Minibinder design against a gammaproteobacterial single-stranded DNA-binding protein

Target sequence: MSTHFYGEGNIGSAPDFREFSNGNNEPRRLLRLNVYFDNPVPTKEGFEDRGGFWAPVEIWHRDAERWATLYQKGMRVLVEGRAVKDDWEDADENERVTFKIEARRAGILPYRIESVVLGAKPPAAEPAENE

Starting binder: SEEALELVQAAIDVVHDAVDFVERAIEEERERAARSGSPEARRRIRRLERVLRALQRLQAALFRIQNRLQ

A model of the two together, with the target as the first chain:
């Protein structure tokens, strides 16, 4: 992976779910998080922030709609994936170049979490033996 | 300290509500602009985007403080 990304930050807004048609195949499902990645650097007085940035974090997953109800604003996350170029136009139709993170995974750090309830064991992805 | 962390987290929650409001306002104006195409709608969107960027700078500062305290 030539542009590997690994960072830690906070979710800044409500998670966003999007779905895209894919011809006759299952739709592609996207979870989009807006994350501030800080950069605290240890010093002899404690820590100094050497610069941080906002970036969109994109997670493609069949369960993205459900996951959008599980990730919440303010959660701290560890994100592992790829940094990729993200071209877009603003309201004046000027091109802008930013980057986004195509995440392989985003792990929730448990700050401010008071409880977690695990769901029932999911059924097998295919009915290999049924029993 | 526990008191300082609680204050920062309360501030984060308040700022988040403001972010949600501004983001919804931007979405609504984009829908209006798509129907009308008016330069006035585009100007309103730019003003709202400036407000959102200011809120995001405040969020960033609060997240940095929270992370140092927790």
């Amino acid at each position: 992976m030539s542009t590997h990304f690994y960072g830690e930050g906070n979710i800044g807004s409500a998670p966003d779910f999007r779905e895209f048609s894919n011809g006759n195949n299952e739709p592609r499902r996207l979870l989009r998080l807006n994350v501030y990645f800080d950069n605290p650097v240890p010093t002899k007085e404690g820590f100094e922030d050497r610069g941080g940035f906002w970036a969109p974090v994109e997670i493609w997953h069949r369960d993205a709609e459900r996951w959008a109800t599980l990730y919440q604003k303010g959660m701290r996350v560890l994100v592992e994936g790829r940094a990729v170029k993200d071209d877009w136009e603003d309201a004046d139709e000027n091109e802008r170049v930013t980057f986004k993170i195509e995440a392989r995974r985003a792990g929730i750090l448990p700050y401010r979490i008071e409880s977690v309830v695990l769901g029932a064991k999911p059924p097998a992805a295919e009915p290999a033996e049924n029993e | 300290s526990e008191e300082a962390l609680e204050l920062v987290q309360a501030a984060i929650d308040v700022v988040h509500d403001a972010v949600d409001f501004v983001e919804r306002a931007i979405e609504e104006e984009r829908e209006r602009a798509a129907r009308s195409g008016s330069p006035e709608a585009r100007r309103r969107i730019r003003r709202l985007e400036r407000v959102l960027r200011a809120l995001q700078r405040l969020q960033a500062a609060l997240f940095r403080i929270q992370n140092r305290l927790q």

All structures and effects here come from computed models of the complex, and none is measured.

The first variant is p.His16Ala/p.Ala60Pro/p.Gln66Glu. In the starting binder, His16 on helix 1 rests against target Lys73, while on helix 2 Ala60 meets Tyr36 and Gln66 grazes Asn10 and Arg112. With these swaps, predicted binding comes out stronger, and the variant becomes the baseline. The new residues keep those partners, and binder Asp20 gains contact with Ser13 and Ala14, including a hydrogen bond to the Ala14 backbone. Binder Phe63 loses Gly12, and Arg64 its hydrogen bond to Tyr36. The smaller Ala16 may let helix 1 settle closer, but no swap is tested alone.

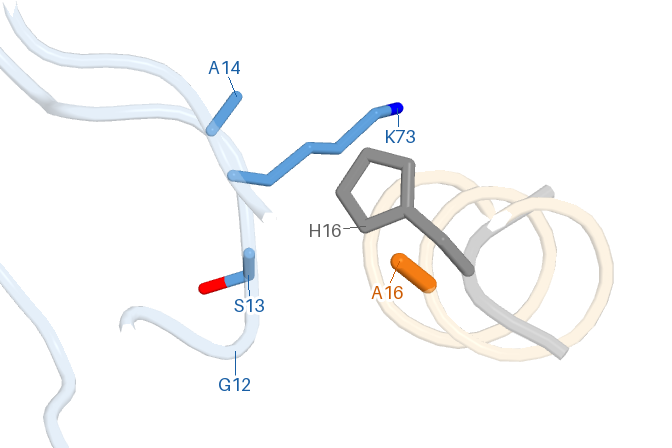
p.His16Ala near target Gly12, Ser13, Ala14 and Lys73, with the old side chain gray, the new one orange and target residues blue. These views use one predicted model apiece and draw its polar contacts as dashes; some don't hold up in repeat predictions, and the text doesn't count them.

In p.Arg42Ile/p.Asn67Gln/p.Gln70Val, the outgoing Arg42 forms a salt bridge with target Glu93, Asn67 lies against Arg76, and the terminal Gln70 against Tyr111. With this variant in place, the binder is predicted to hold the target as before, so the baseline stays. Gln67 and Val70 keep their partners, while Ile42 has none, suggesting that the Glu93 bridge is dispensable.

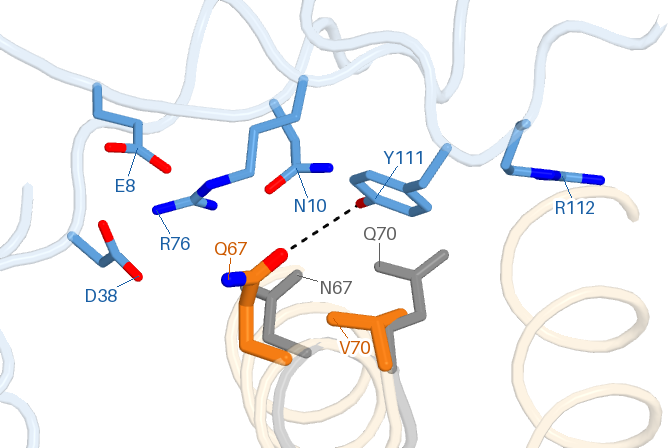
p.Asn67Gln and p.Gln70Val with target Asn10, Asp38, Arg76 and Tyr111.

The swap p.Phe63Val replaces a helix 2 ring that sits against target Asn10, Tyr36 and Trp54. Against the baseline, it is predicted to leave a far poorer binder and is dropped. Val63 only brushes Asn10, and binder Gln70 loses Tyr111. Valine is probably too short to cover this partly aromatic patch of strands.

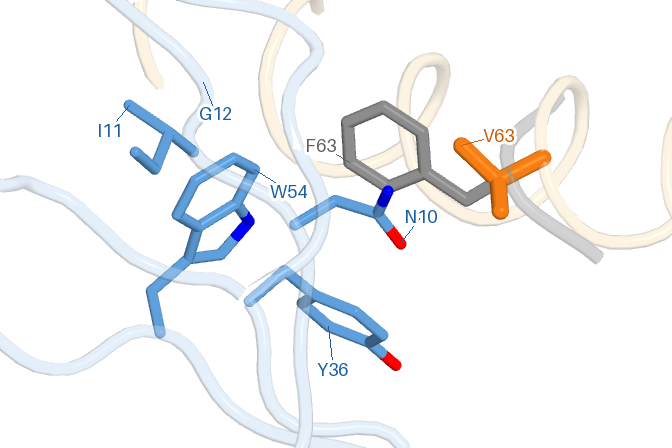
p.Phe63Val with target Asn10, Tyr36 and Trp54.

The swap p.Gln9Arg changes a helix 1 residue that leans on target Arg112. It seems from the model that this variant binds more strongly, and it becomes the baseline. Arg9 also lies against Arg112, despite their like charges. Arginines can stack their flat ends, but the contacts do not really explain the gain.

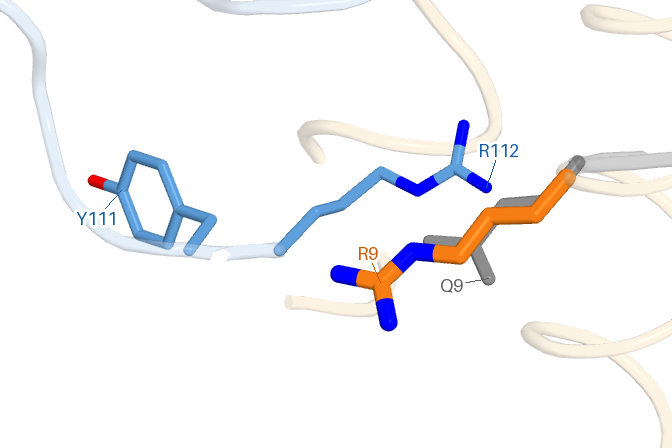
p.Gln9Arg beside target Tyr111 and Arg112.

In p.Glu23Arg/p.Arg46Glu/p.Phe63Ile, the old Glu23 hydrogen-bonds to target Ser13, Arg46 forms a salt bridge with Asp92, and Phe63 covers Asn10, Tyr36 and Trp54. The modelled bond with the target is much weaker, and the baseline stands. Arg23 just reaches Asn34, Glu46 has no steady partner, and Ile63 retains only Asn10 and Tyr36. Losing the ring is a likely cause, given the valine result, though the other swaps may contribute.

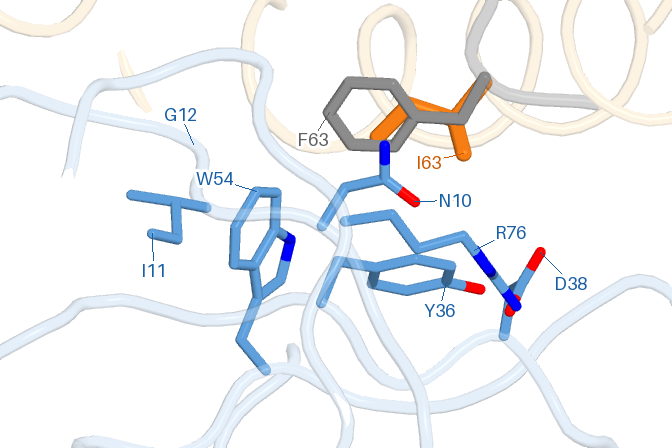
p.Phe63Ile with target Asn10, Tyr36 and Trp54.

The swap p.Ala33Leu alters a helix 1 position with no lasting target contact. With it, predicted binding comes out about equal to the baseline, which is kept. Leu33 makes no contact either, so its extra bulk presumably has nothing to act on.

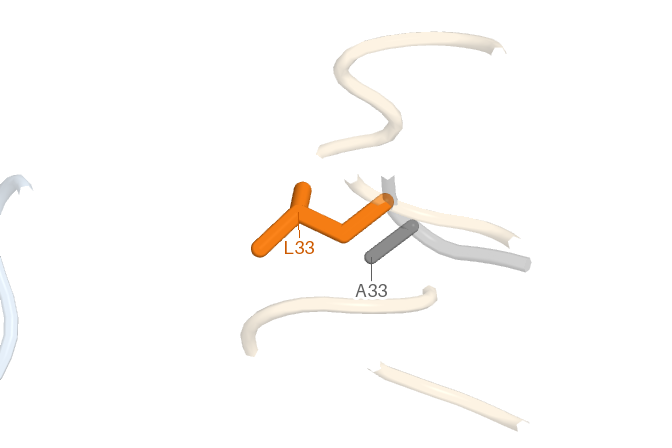
p.Ala33Leu, with no target residue close enough to draw.

In p.Ile12Thr/p.Pro60Gly/p.Asn67His, the original Ile12 grazes target Arg112, Pro60 rests on Tyr36, and Asn67 on Arg76. The resulting binder is expected to hold the target about as before and is not kept. His67 hydrogen-bonds to Arg76 and reaches Tyr111, and binder Arg9, Gln59 and Phe63 add contacts with the Tyr111 backbone, Gly12 and Ile11, respectively. However, Thr12 loses Arg112, Gly60 only skims Tyr36 and Trp54, and binder Asp20 lies less closely against Ala14. Gains and losses may cancel.

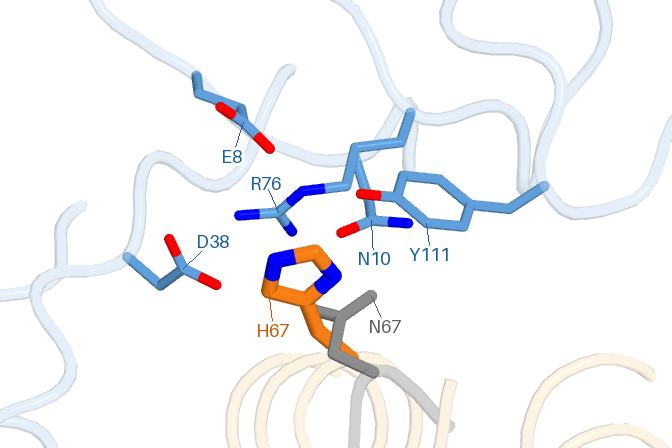
p.Asn67His with target Asp38, Arg76 and Tyr111.

The variant p.Asp20Lys/p.Arg46His/p.Glu66Phe replaces Asp20, which sits against target Ser13, hydrogen-bonds to the Ala14 backbone and forms a salt bridge with Lys73. Arg46 pairs with Asp92, and Glu66 grazes Asn10 and Arg112. Against the baseline, these swaps are predicted to leave a far poorer binder and are discarded. The model cannot place the binder reliably, so new contacts are unknown. A lysine facing Lys73 would plausibly turn attraction into repulsion.

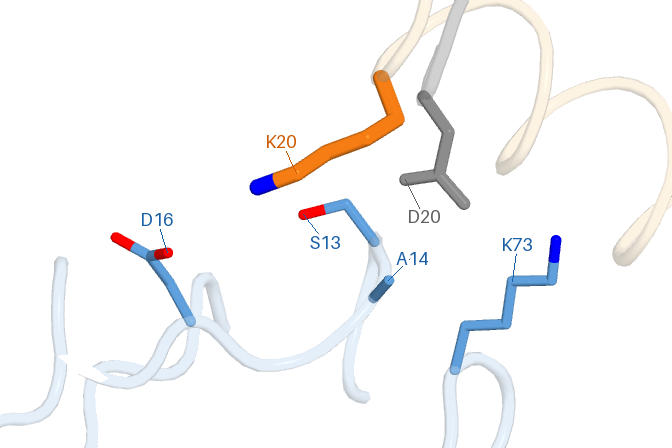
p.Asp20Lys with target Ser13, Ala14, Asp16 and Lys73.

In p.Glu2Arg/p.Arg9Trp/p.Ala16Gly, Glu2 starts without a steady partner, Arg9 lies against target Arg112, and Ala16 against Lys73. The variant appears in the model to bind about as strongly as the baseline, which stays. Arg2 forms a salt bridge with Glu114, Trp9 keeps the Arg112 contact, and Gly16 only brushes Gly12 and Lys73. A broad, flat side chain may be what suits position 9, although the companion swaps could mask a difference.

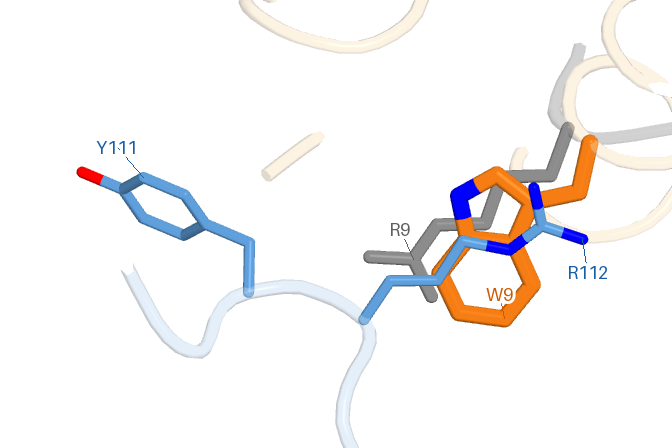
p.Arg9Trp beside target Tyr111 and Arg112.

In p.Ile12Arg/p.Glu23Asp/p.Glu49Met, the old Ile12 and Glu49 lightly touch target Arg112 and Ala91, respectively, and Glu23 hydrogen-bonds to Ser13. The computed bond with the target is much weaker, and the variant is dropped. Arg12 hydrogen-bonds to the Gly74 backbone but brings positive charge near Arg112, Asp23 loses the Ser13 hydrogen bond, and Met49 has no partner. Binder Asn67 gains a hydrogen bond to Asn10, while Asp20 loses Ser13 and Arg46 its bridge to Asp92. The loosened hold on Ser13 may account for part of the loss.

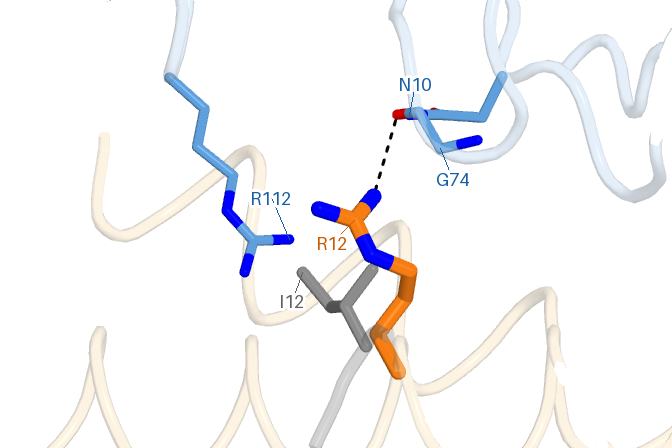
p.Ile12Arg with target Asn10, Gly74 and Arg112.

The variant p.Glu23Asp/p.Gln56Arg/p.Phe63Asn changes Glu23, bonded to target Ser13, and Phe63, on Asn10, Tyr36 and Trp54, along with Gln56, which lies against Trp54 and shares a backbone hydrogen bond with it. With these swaps, predicted binding comes out far weaker, and the baseline remains. Arg56 preserves the Trp54 interactions, but Asn63 keeps only Asn10. Asp23 again hardly reaches Ser13, and binder Asp20 slips off it. Both the missing ring and the shorter acid are plausible causes.

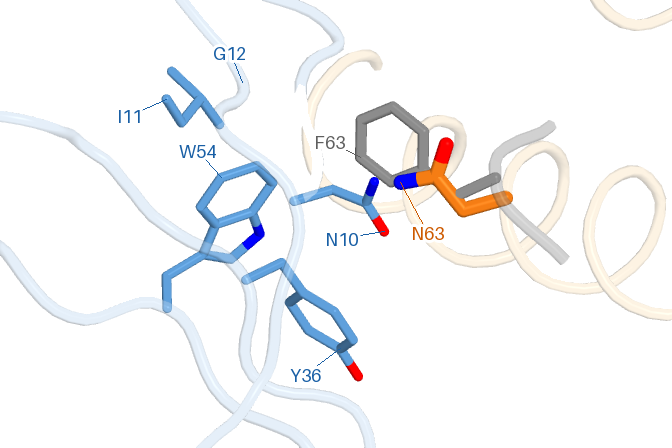
p.Phe63Asn with target Asn10, Tyr36 and Trp54.

In p.Asp13Arg/p.Gln56Trp/p.Pro60Ile, the outgoing Asp13 forms a salt bridge with target Arg112, Gln56 meets Trp54, and Pro60 meets Tyr36. With the variant in place, the binder is predicted to hold the target much more loosely, so it is set aside. No dependable binding geometry emerges. Charge reversal opposite Arg112 or crowding of the target's aromatic residues could be responsible.

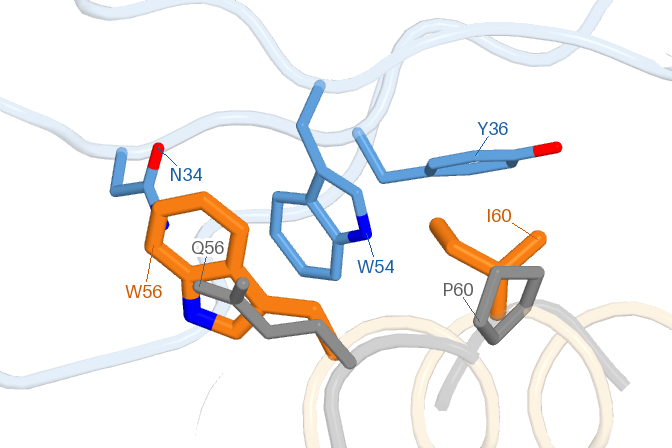
p.Gln56Trp and p.Pro60Ile, overlaid on the baseline's pose, with target Asn34, Tyr36 and Trp54.

In p.Glu23Lys/p.Glu29Asn/p.Arg46Gln, Glu23 starts hydrogen-bonded to target Ser13, Glu29 has no steady partner, and Arg46 pairs with Asp92. Against the baseline, these swaps are predicted to give a better binder, which becomes the new baseline. Lys23 still hydrogen-bonds to Ser13, while Asn29 and Gln46 make no lasting contact. The Asp92 bridge therefore looks expendable, but the contacts leave the improvement unexplained.

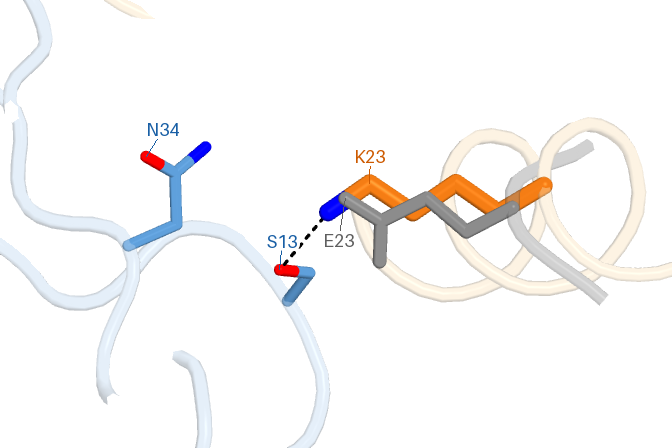
p.Glu23Lys with target Ser13 and Asn34.

The variant p.Ile12Pro/p.Asp20Gln/p.Glu66Lys replaces Asp20, which holds target Ser13, Ala14 and Lys73, as well as Ile12 and Glu66, which both graze Arg112, the latter also Asn10. The model suggests that it binds far less strongly than the baseline, and it is dropped. Its placement on the target is uncertain. Neutral Gln20 cannot form the salt bridge, Pro12 may distort helix 1, and Lys66 may repel Arg112.

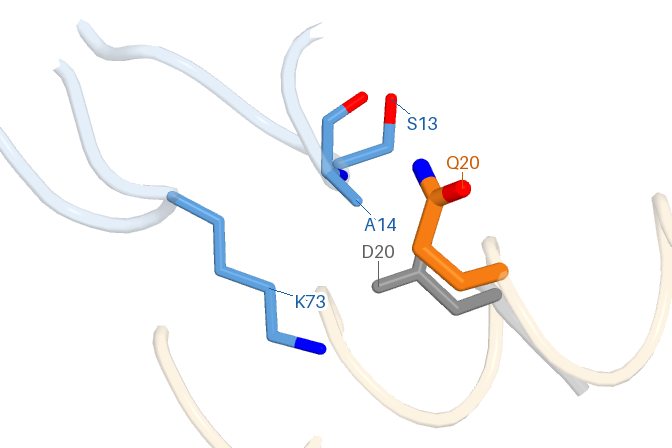
p.Asp20Gln, overlaid on the baseline's pose, with target Ser13, Ala14 and Lys73.

The swap p.Asn67Gln, now on its own, lengthens a residue that hydrogen-bonds to target Asp38 and lies against Arg76. In this variant, the predicted bond with the target is about as strong as in the baseline, which stays. Gln67 keeps Arg76 but not Asp38, suggesting that the hydrogen bond adds little.

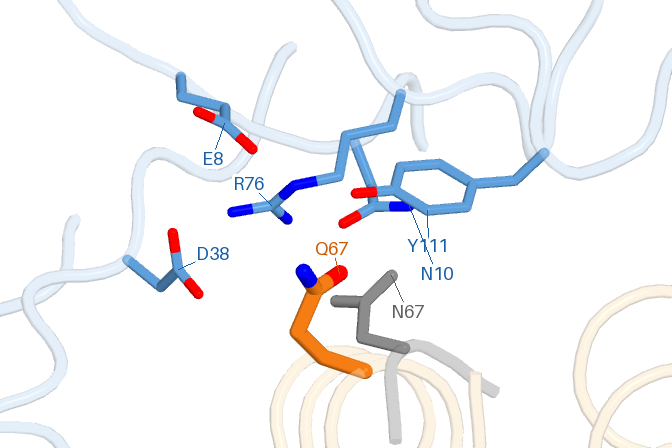
p.Asn67Gln with target Asp38, Arg76 and Tyr111.

In p.Arg9Met/p.Asp20Glu/p.Phe63Leu, the old Arg9 contacts target Arg112, Asp20 holds Ser13, Ala14 and Lys73, and Phe63 covers Asn10 and Tyr36. With these swaps, predicted binding comes out far weaker, and they are not kept. The model finds no convincing arrangement of the complex. Glu20 keeps the charge but may be too long, while Leu63 lacks the ring, and neither can be singled out.

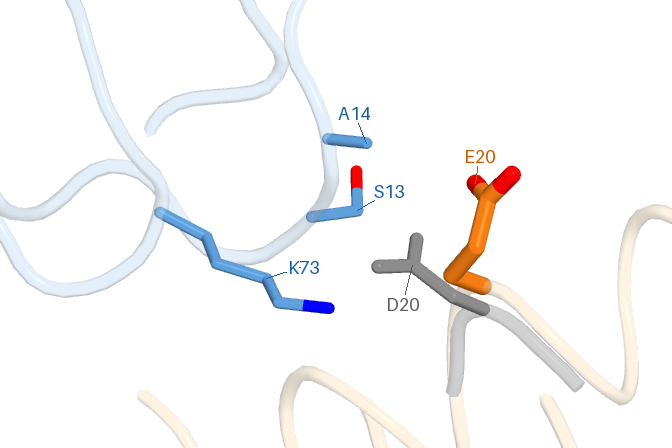
p.Asp20Glu, overlaid on the baseline's pose, with target Ser13, Ala14 and Lys73.

The swap p.Gln70Gly removes the side chain that rests on target Tyr111. Once it is made, the binder is predicted to hold the target more loosely, so the baseline stands. Gly70 has no steady contact, and binder Asn67 loses Arg76. Since valine was tolerated here alongside other swaps, having a side chain probably matters more than its polarity.

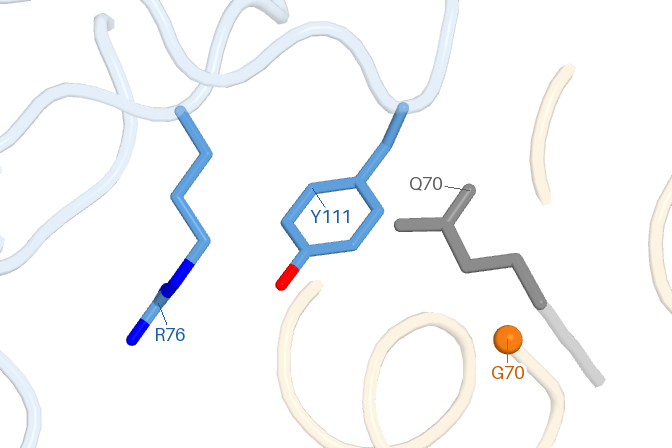
p.Gln70Gly with target Arg76 and Tyr111.

The best design carries p.Gln9Arg/p.His16Ala/p.Glu23Lys/p.Glu29Asn/p.Arg46Gln/p.Ala60Pro/p.Gln66Glu. It has a confidently modelled interface and is predicted to bind far better than the starting binder.

Final binder: SEEALELVRAAIDVVADAVDFVKRAIEENRERAARSGSPEARRRIQRLERVLRALQRLQPALFRIENRLQ

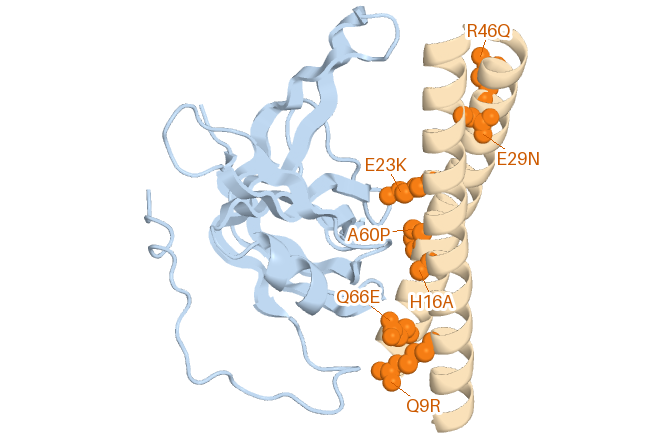
The whole final complex, with the target pale blue, the binder pale orange and side chains that differ from the start as orange spheres.

On binder helix 1, the predictions favor acids facing the target's basic loop residues: Asp13 at Arg112, and Asp17 and Asp20 at Lys73, with Asp20 also holding Ser13 and Ala14. Asp17 is never varied, and Asp13 and Asp20 change only in combination, but all those variants fare far worse. Position 9 favors arginine over glutamine and may accept tryptophan. The best design has a small alanine at 16 and, at 23, a side chain long enough to hydrogen-bond to Ser13.

On helix 2, the predictions most clearly favor Phe63 against target Asn10 and Tyr36. Binder Gln56 and Gln59 flank Trp54, with Gln59 also bonding to the Gly12 backbone, and Pro60 meets Tyr36. Position 67 accepts asparagine or glutamine against Arg76, and the terminal position 70 needs a side chain on Tyr111. The salt bridges from binder positions 42 and 46 appear optional. The predictions argue against smaller, non-aromatic residues at 63 and glycine at 70, and less certainly against replacing Asp13 or Asp20, shortening 23 to aspartate, or adding bulk at 56 and 60 together.